Client: How can a small protein grip a site where greasy helical side chains lie beside a strand's backbone, with charged groups around the rim? My target is a phage ABA sandwich domain-containing protein from Geobacteraceae.

Target sequence: MGIYTHKALDLLEKHQLDAAIAEKFLGWKLEDDPEKSSCKRWFDENGKPTKYGTGCGMKLFHPSEDLNIAFPEIIERLKESNLTITCTVACDIYTCGIYNDKQREMAHWYDETLGVAICKAALKLLIRKAKKESPQ

Starting binder, 85 residues: QKFSREDQKKFYRELSNALQRLADKNPGLIVTLKFKIRKDRIILTIEIHNPGSDSERKRYRVLDIYDSNFEEFEEFLEEIEKEFE

This is the structural model for those sequences.
């Protein structure tokens, strides 16, 4: 469950944001790689190894800086949610909005890079869903 | 019928690279990518608008990421890049 406020999300550095996407949004865990004891690997929500890790020939997980990671990994996670993700760039400002099937805005964020905007919008969506499921 | 996992990765890579190229060369462009996510498909709408041009032309393409023809997608991007050279 994310307990991030808008200000807390704004303060995340990129490496913290990347880890938050893996751990909170995707449900992954970073654990020792069974074949390379000096390296850690990201394991998905089902405990299966991903291609991502901290080195040793594994791909780094940095969706905030690499749209080739952000697009497939975030969009693939939302595949069955009936959501619309709108990404706009204008005047060097990147915006990401996430809308439900009634076109109501569920989350949005803007930033100087699209990867960050997508990642923070996704975490904001997670916060919104967590508040709805635990209205304390 | 469905794209393989590798085809999907290629699609996202080409989209990401094209977006980067368009933004770098044409800071005045307004580029909108709309991913409509449904149970077993993703419909992508690409809208490109150049408000600084004499014609104010908007260009649209709608793609089903899982059934899209990469050649058509690549041709669309080439047309856009040529138009805004």

Consultant: It has to bury the nonpolar surface while satisfying the polar groups. Every complex here is a model, and every binding outcome a prediction drawn from it. Initially, the binder's first helix lies across target L67, F71 and P72, while its first strand pairs with the target's backbone from N82 to V89.

Client: I'll compare each mutant with the best design so far. Is L19H a gain, a loss or neutral for binding?

Consultant: A predicted loss. Histidine still touches target V89, as leucine does, but the pose shifts and the binder's helix loses contacts with target L67, N68 and F71. A polar ring probably fits this greasy spot less well.

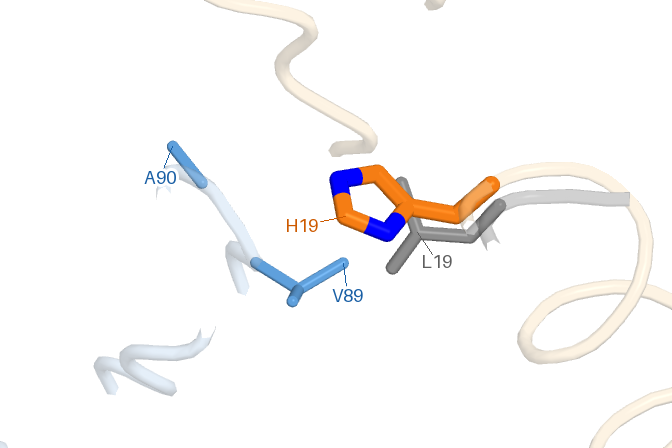
L19H beside target V89 and A90, with the old binder laid onto the new pose, the old side chain gray, the new orange and target residues blue. Only one of the repeated predictions is pictured each time, with dashes for its possible hydrogen bonds; the text goes by what most predictions agree on, which may be fewer bonds.

Client: Does L15F+Y66F weaken or strengthen the association?

Consultant: It is predicted to weaken it. Binder position 15 meets target F71 with either side chain, while loop position 66 loses its contact with target K79 when the hydroxyl goes. Either the added bulk or that lost contact could be responsible.

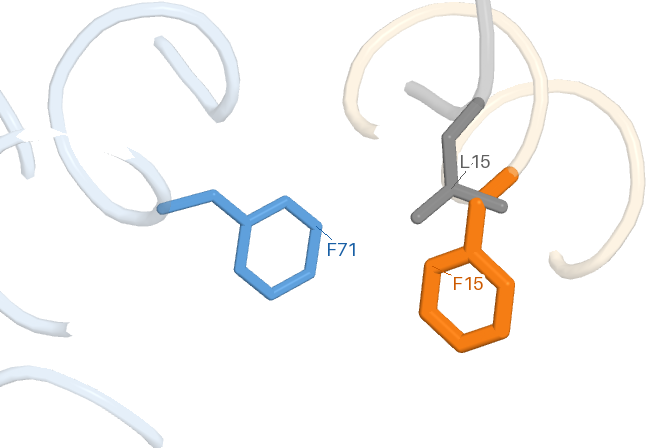
L15F next to target F71.

Client: Tell me what Y12Q does to affinity.

Consultant: It lowers predicted affinity sharply. The binder's tyrosine rests against target F71 and P72, and with glutamine no reliable pose emerges. I infer that this patch needs the broad ring, which a flexible amide cannot replace.

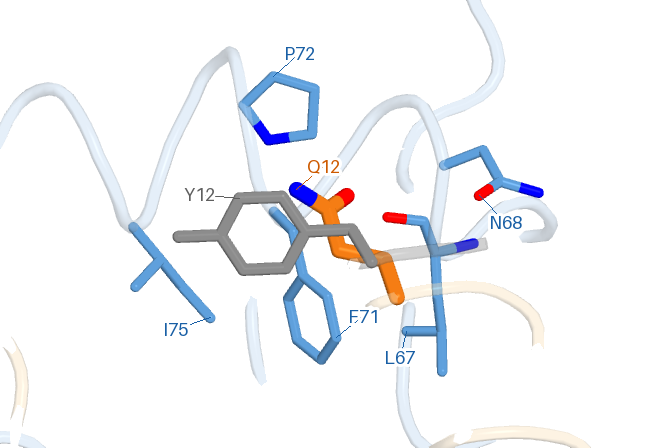
Y12Q with target L67, N68, F71, P72 and I75.

Client: Does R5F+T32I strengthen the binder's hold?

Consultant: No, predicted binding stays roughly where it is. The binder gives up R5's salt bridge to target E76 and T32's hydrogen bond to target T88. Phenylalanine finds no steady partner and isoleucine only grazes the target's strand, so neither polar link seems essential here.

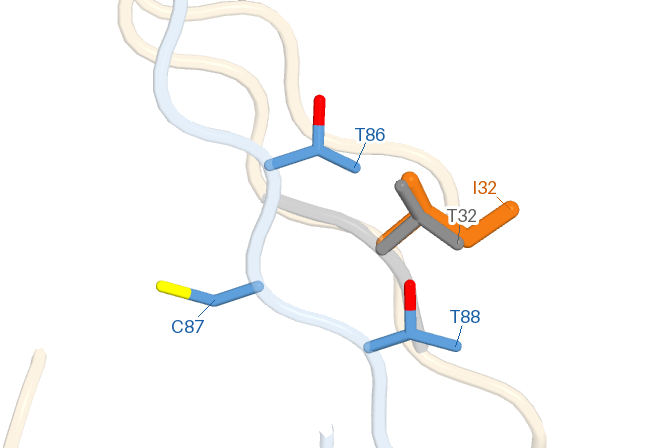
T32I opposite target T86, C87 and T88.

Client: How would you label L15V+S16A?

Consultant: A predicted gain, so it becomes the best design so far. Both original residues touch target F71; in this model valine draws back from it and alanine keeps only target L67. Binder K9 also stops sitting near the like-charged target K51. Smaller side chains may let the helix settle, and alanine favors helices, but neither replacement is tested alone.

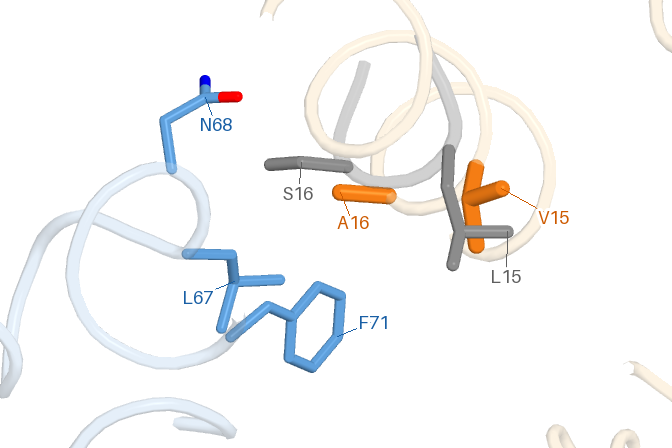
L15V and S16A near target L67, N68 and F71.

Client: Building on that, does R5S+Q8R+I30V+V31I weaken or strengthen the association?

Consultant: It strengthens it in the prediction, and all four carry forward. Binder positions 5 and 8 have no steady partner in the preceding model; now serine hydrogen-bonds to target E76 and arginine forms a salt bridge with it. Position 30 eases off target A90, position 31 keeps its backbone bond to target V89, and binder Q20 reaches target L67. Pairing that glutamate is a plausible cause, though the credit stays shared.

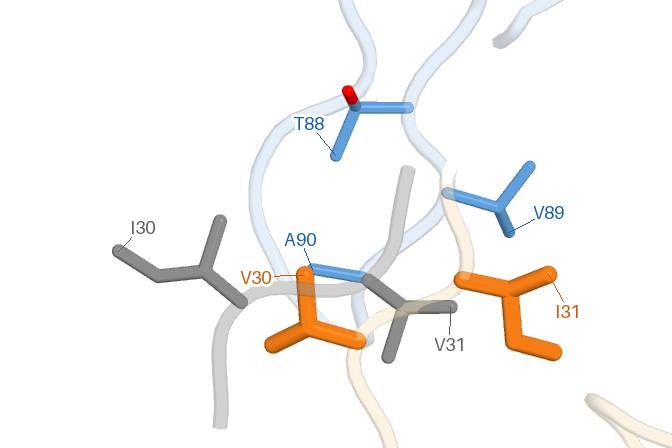
I30V and V31I beside target T88, V89 and A90.

Client: What does K34R+I37V do to affinity?

Consultant: It lowers the computed affinity. Arginine lies against target T84 just as lysine does. Valine preserves the backbone bonds to target N82 and L83 but no longer reaches target L78, and binder R8 comes near the positive target K79.

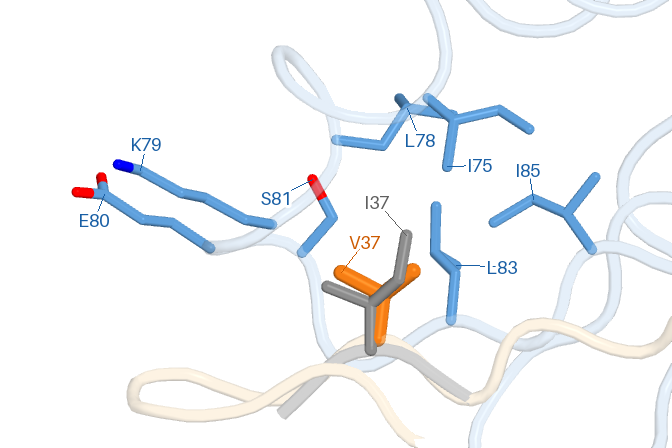
I37V among target I75, L78, K79, L83 and I85.

Client: Does I37V alone strengthen the hold?

Consultant: No, modelled binding gets weaker. The backbone bonds survive, but of isoleucine's packing partners, target L78, K79 and I85, only K79 remains. This isolates the replacement and suggests that isoleucine's extra carbon helps fill a hydrophobic recess.

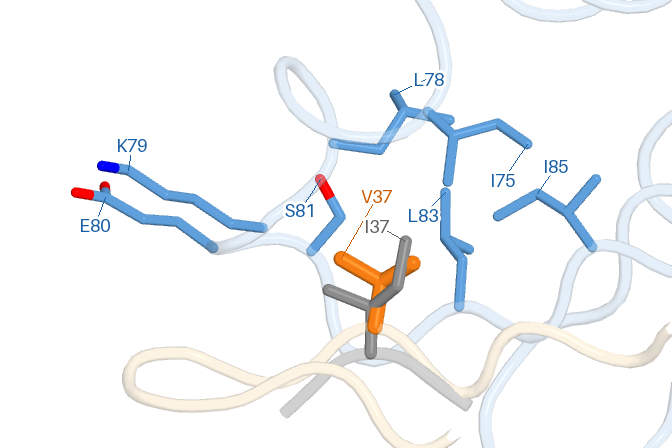
I37V on its own, facing target L78, K79 and I85.

Client: Is V15Y+A16G+L29I+I37V a gain, a loss or neutral?

Consultant: A large predicted loss. Binder positions 15 and 16 now merely brush the target surface at F71 and L67 that they otherwise pack against, while position 29 stays marginal. V37 keeps all of isoleucine's contacts this time, though it is unfavorable alone. A bulky tyrosine beside a helix-loosening glycine may add to the cost.

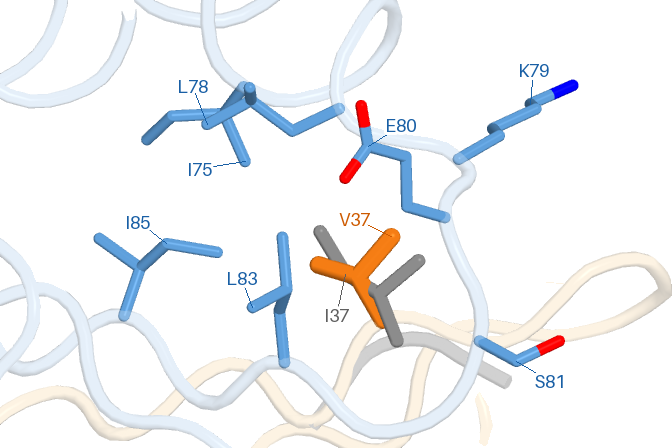
I37V in the combined mutant, with target L78, K79 and I85.

Client: Does T32I+K39W weaken or strengthen the association?

Consultant: The prediction is that it weakens it. Isoleucine trades the hydrogen bond to target T88 for packing, and tryptophan loses lysine's faint contact with target E80 and N82. Binder I37's backbone bond to target N82 goes too, as do helix contacts with target L67 and V89. T32I appears in an earlier neutral mutant, so I suspect K39W, but the backgrounds differ.

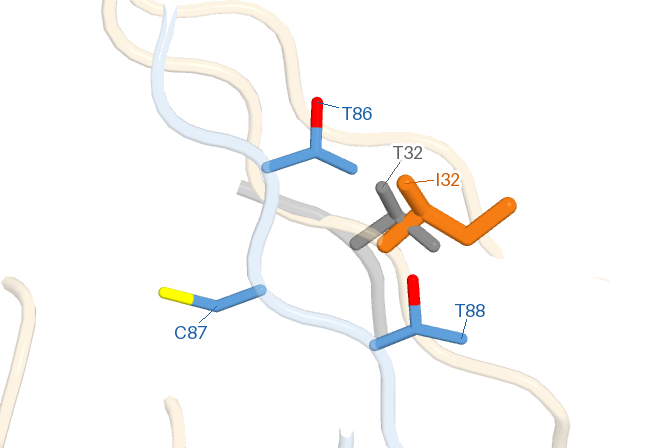
T32I against target T86, C87 and T88.

Client: Tell me what L29F+I31L does to affinity.

Consultant: It leaves predicted affinity about unchanged. Binder position 29 only skims target V89 and A90 either way, and position 31 keeps its bond to V89, which uses the backbone. Binder T32's hydrogen bond to target T88 disappears, again without evident cost.

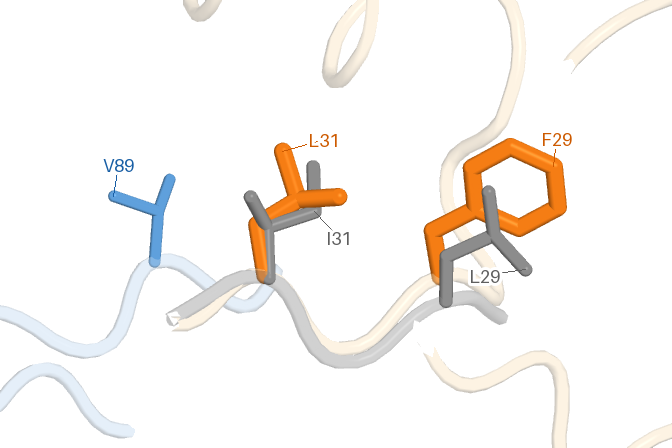
L29F and I31L near target V89.

Client: Does I31V+K39E strengthen the hold?

Consultant: No, binding is expected to weaken. Valine keeps the backbone bond to target V89 and adds packing there. Glutamate loses lysine's light touch on target E80, perhaps through charge repulsion. The binder's helix also loses contacts with target N68, F71 and P72, so I can't blame one replacement.

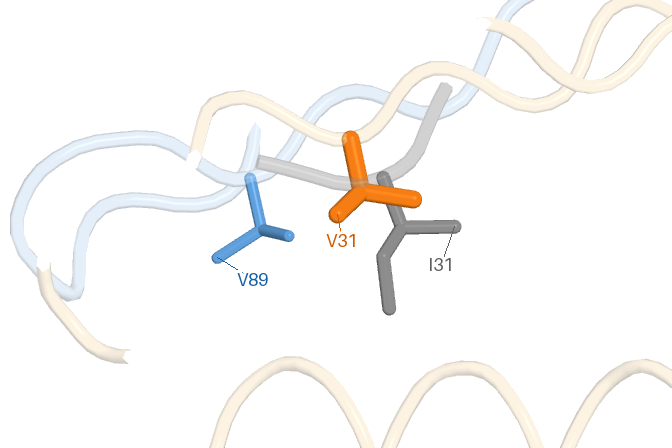
I31V beside target V89.

Client: What label does L33V get?

Consultant: A predicted gain, making it the best design so far. Valine drops leucine's contact with target F71 but keeps the backbone bond to target C87, and binder R38 gains a hydrogen bond to the backbone of target N82. Beta-branched residues favor strands, so valine may steady the pairing, or simply crowd F71 less.

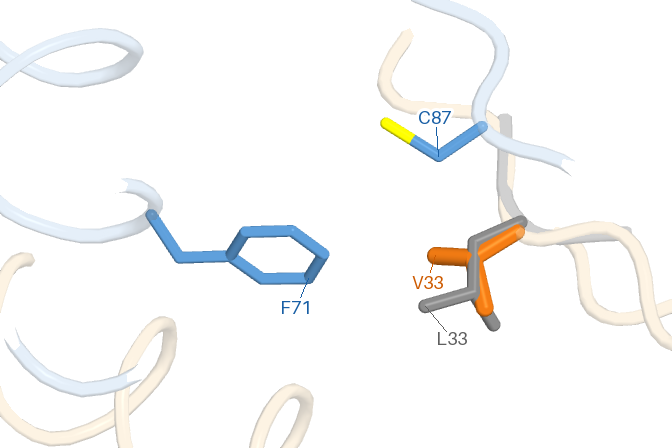
L33V with target F71 and C87.

Client: With that retained, does L19K+F35H+I37R+K39G weaken or strengthen the association?

Consultant: It greatly weakens it in the prediction, leaving no trustworthy pose. Beforehand, binder L19 covers target F71 and V89, F35 covers F71 and I75, and I37 fills the recess by L78, with K39 on the fringe. Burying charged or polar groups at three greasy positions is probably too costly, though their shares are unknown.

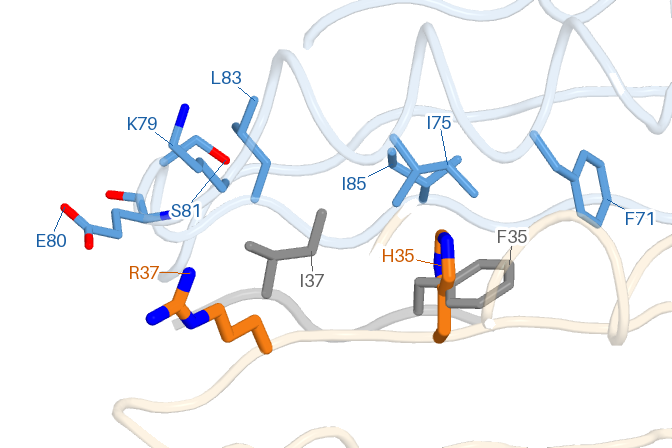
F35H and I37R, with the mutant laid onto the earlier design's pose, near target F71, I75, K79 and I85.

Client: What does S4N+V62K do to affinity?

Consultant: Computed affinity is essentially unchanged. Both positions lie in binder loops with no steady target contact before or after, which probably explains the tolerance.

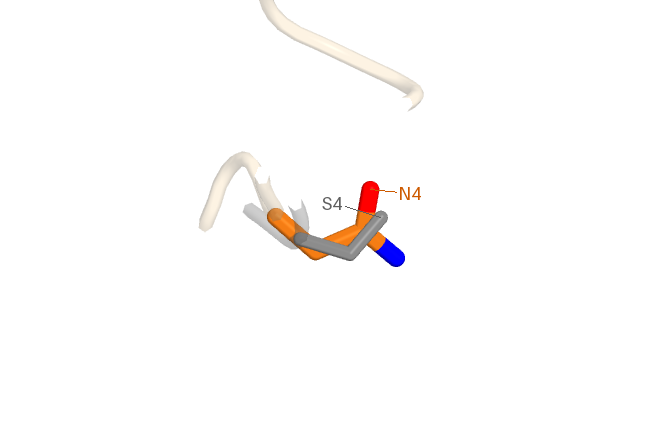
S4N, with no target residue close enough to be drawn.

Client: Does N17K+Q20K+V33T+F35S strengthen the hold?

Consultant: No, predicted binding gets much weaker. The lysines forfeit binder N17's hydrogen bond to target N68 and Q20's packing on target L67. T33 and S35 keep their backbone bonds, but serine cannot cover target F71 and I75 as phenylalanine does. Strand pairing alone appears insufficient, although no single replacement is isolated.

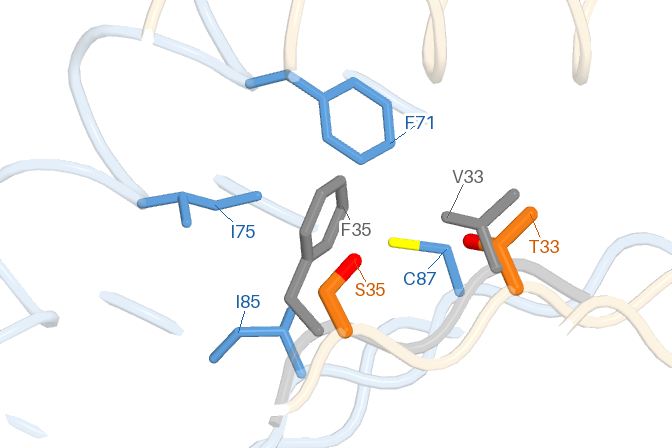
V33T and F35S opposite target F71, I75, I85 and C87.

Client: Which design comes out best overall?

Consultant: The one carrying R5S+Q8R+L15V+S16A+I30V+V31I+L33V. It is predicted to bind far better than the start, with a confidently modelled interface.

Final binder: QKFSSEDRKKFYREVANALQRLADKNPGLVITVKFKIRKDRIILTIEIHNPGSDSERKRYRVLDIYDSNFEEFEEFLEEIEKEFE

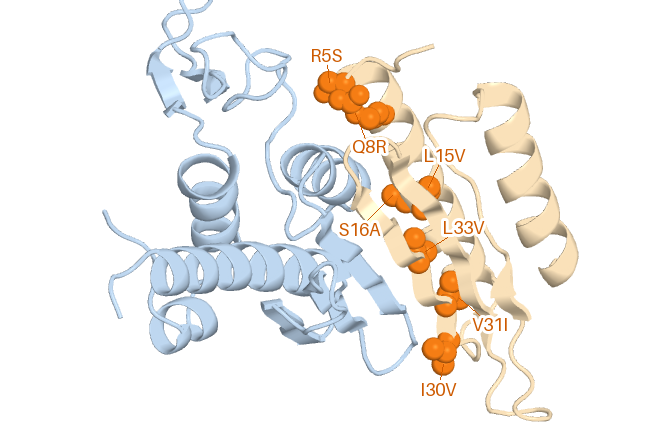
The whole final complex, with the target pale blue, the binder pale orange and side chains that differ from the start as orange spheres.

Client: So what does this target want from a binder?

Consultant: The predictions favor a strand paired with the target's backbone from N82 to V89, plus a hydrophobic cover centered on target F71. In the binder, that means aromatic Y12 and F35, leucine at 19, isoleucine at 37 and the compact valine at 33. The support is clearest for Y12, L19, V33 and I37, each examined through a single replacement. Small residues at 15 and 16 are favored as a pair, and in this final model both touch target F71.

At the rim, the favored design has S5 and R8 meeting target E76, K9 pairing with target E73 and N17 bonding to target N68. Binder positions 4, 29 and 62 look tolerant. The predictions argue against polar or charged side chains at 12, 19, 35 and 37, against shortening I37 and, more tentatively, against large rings at 15 or replacing K39.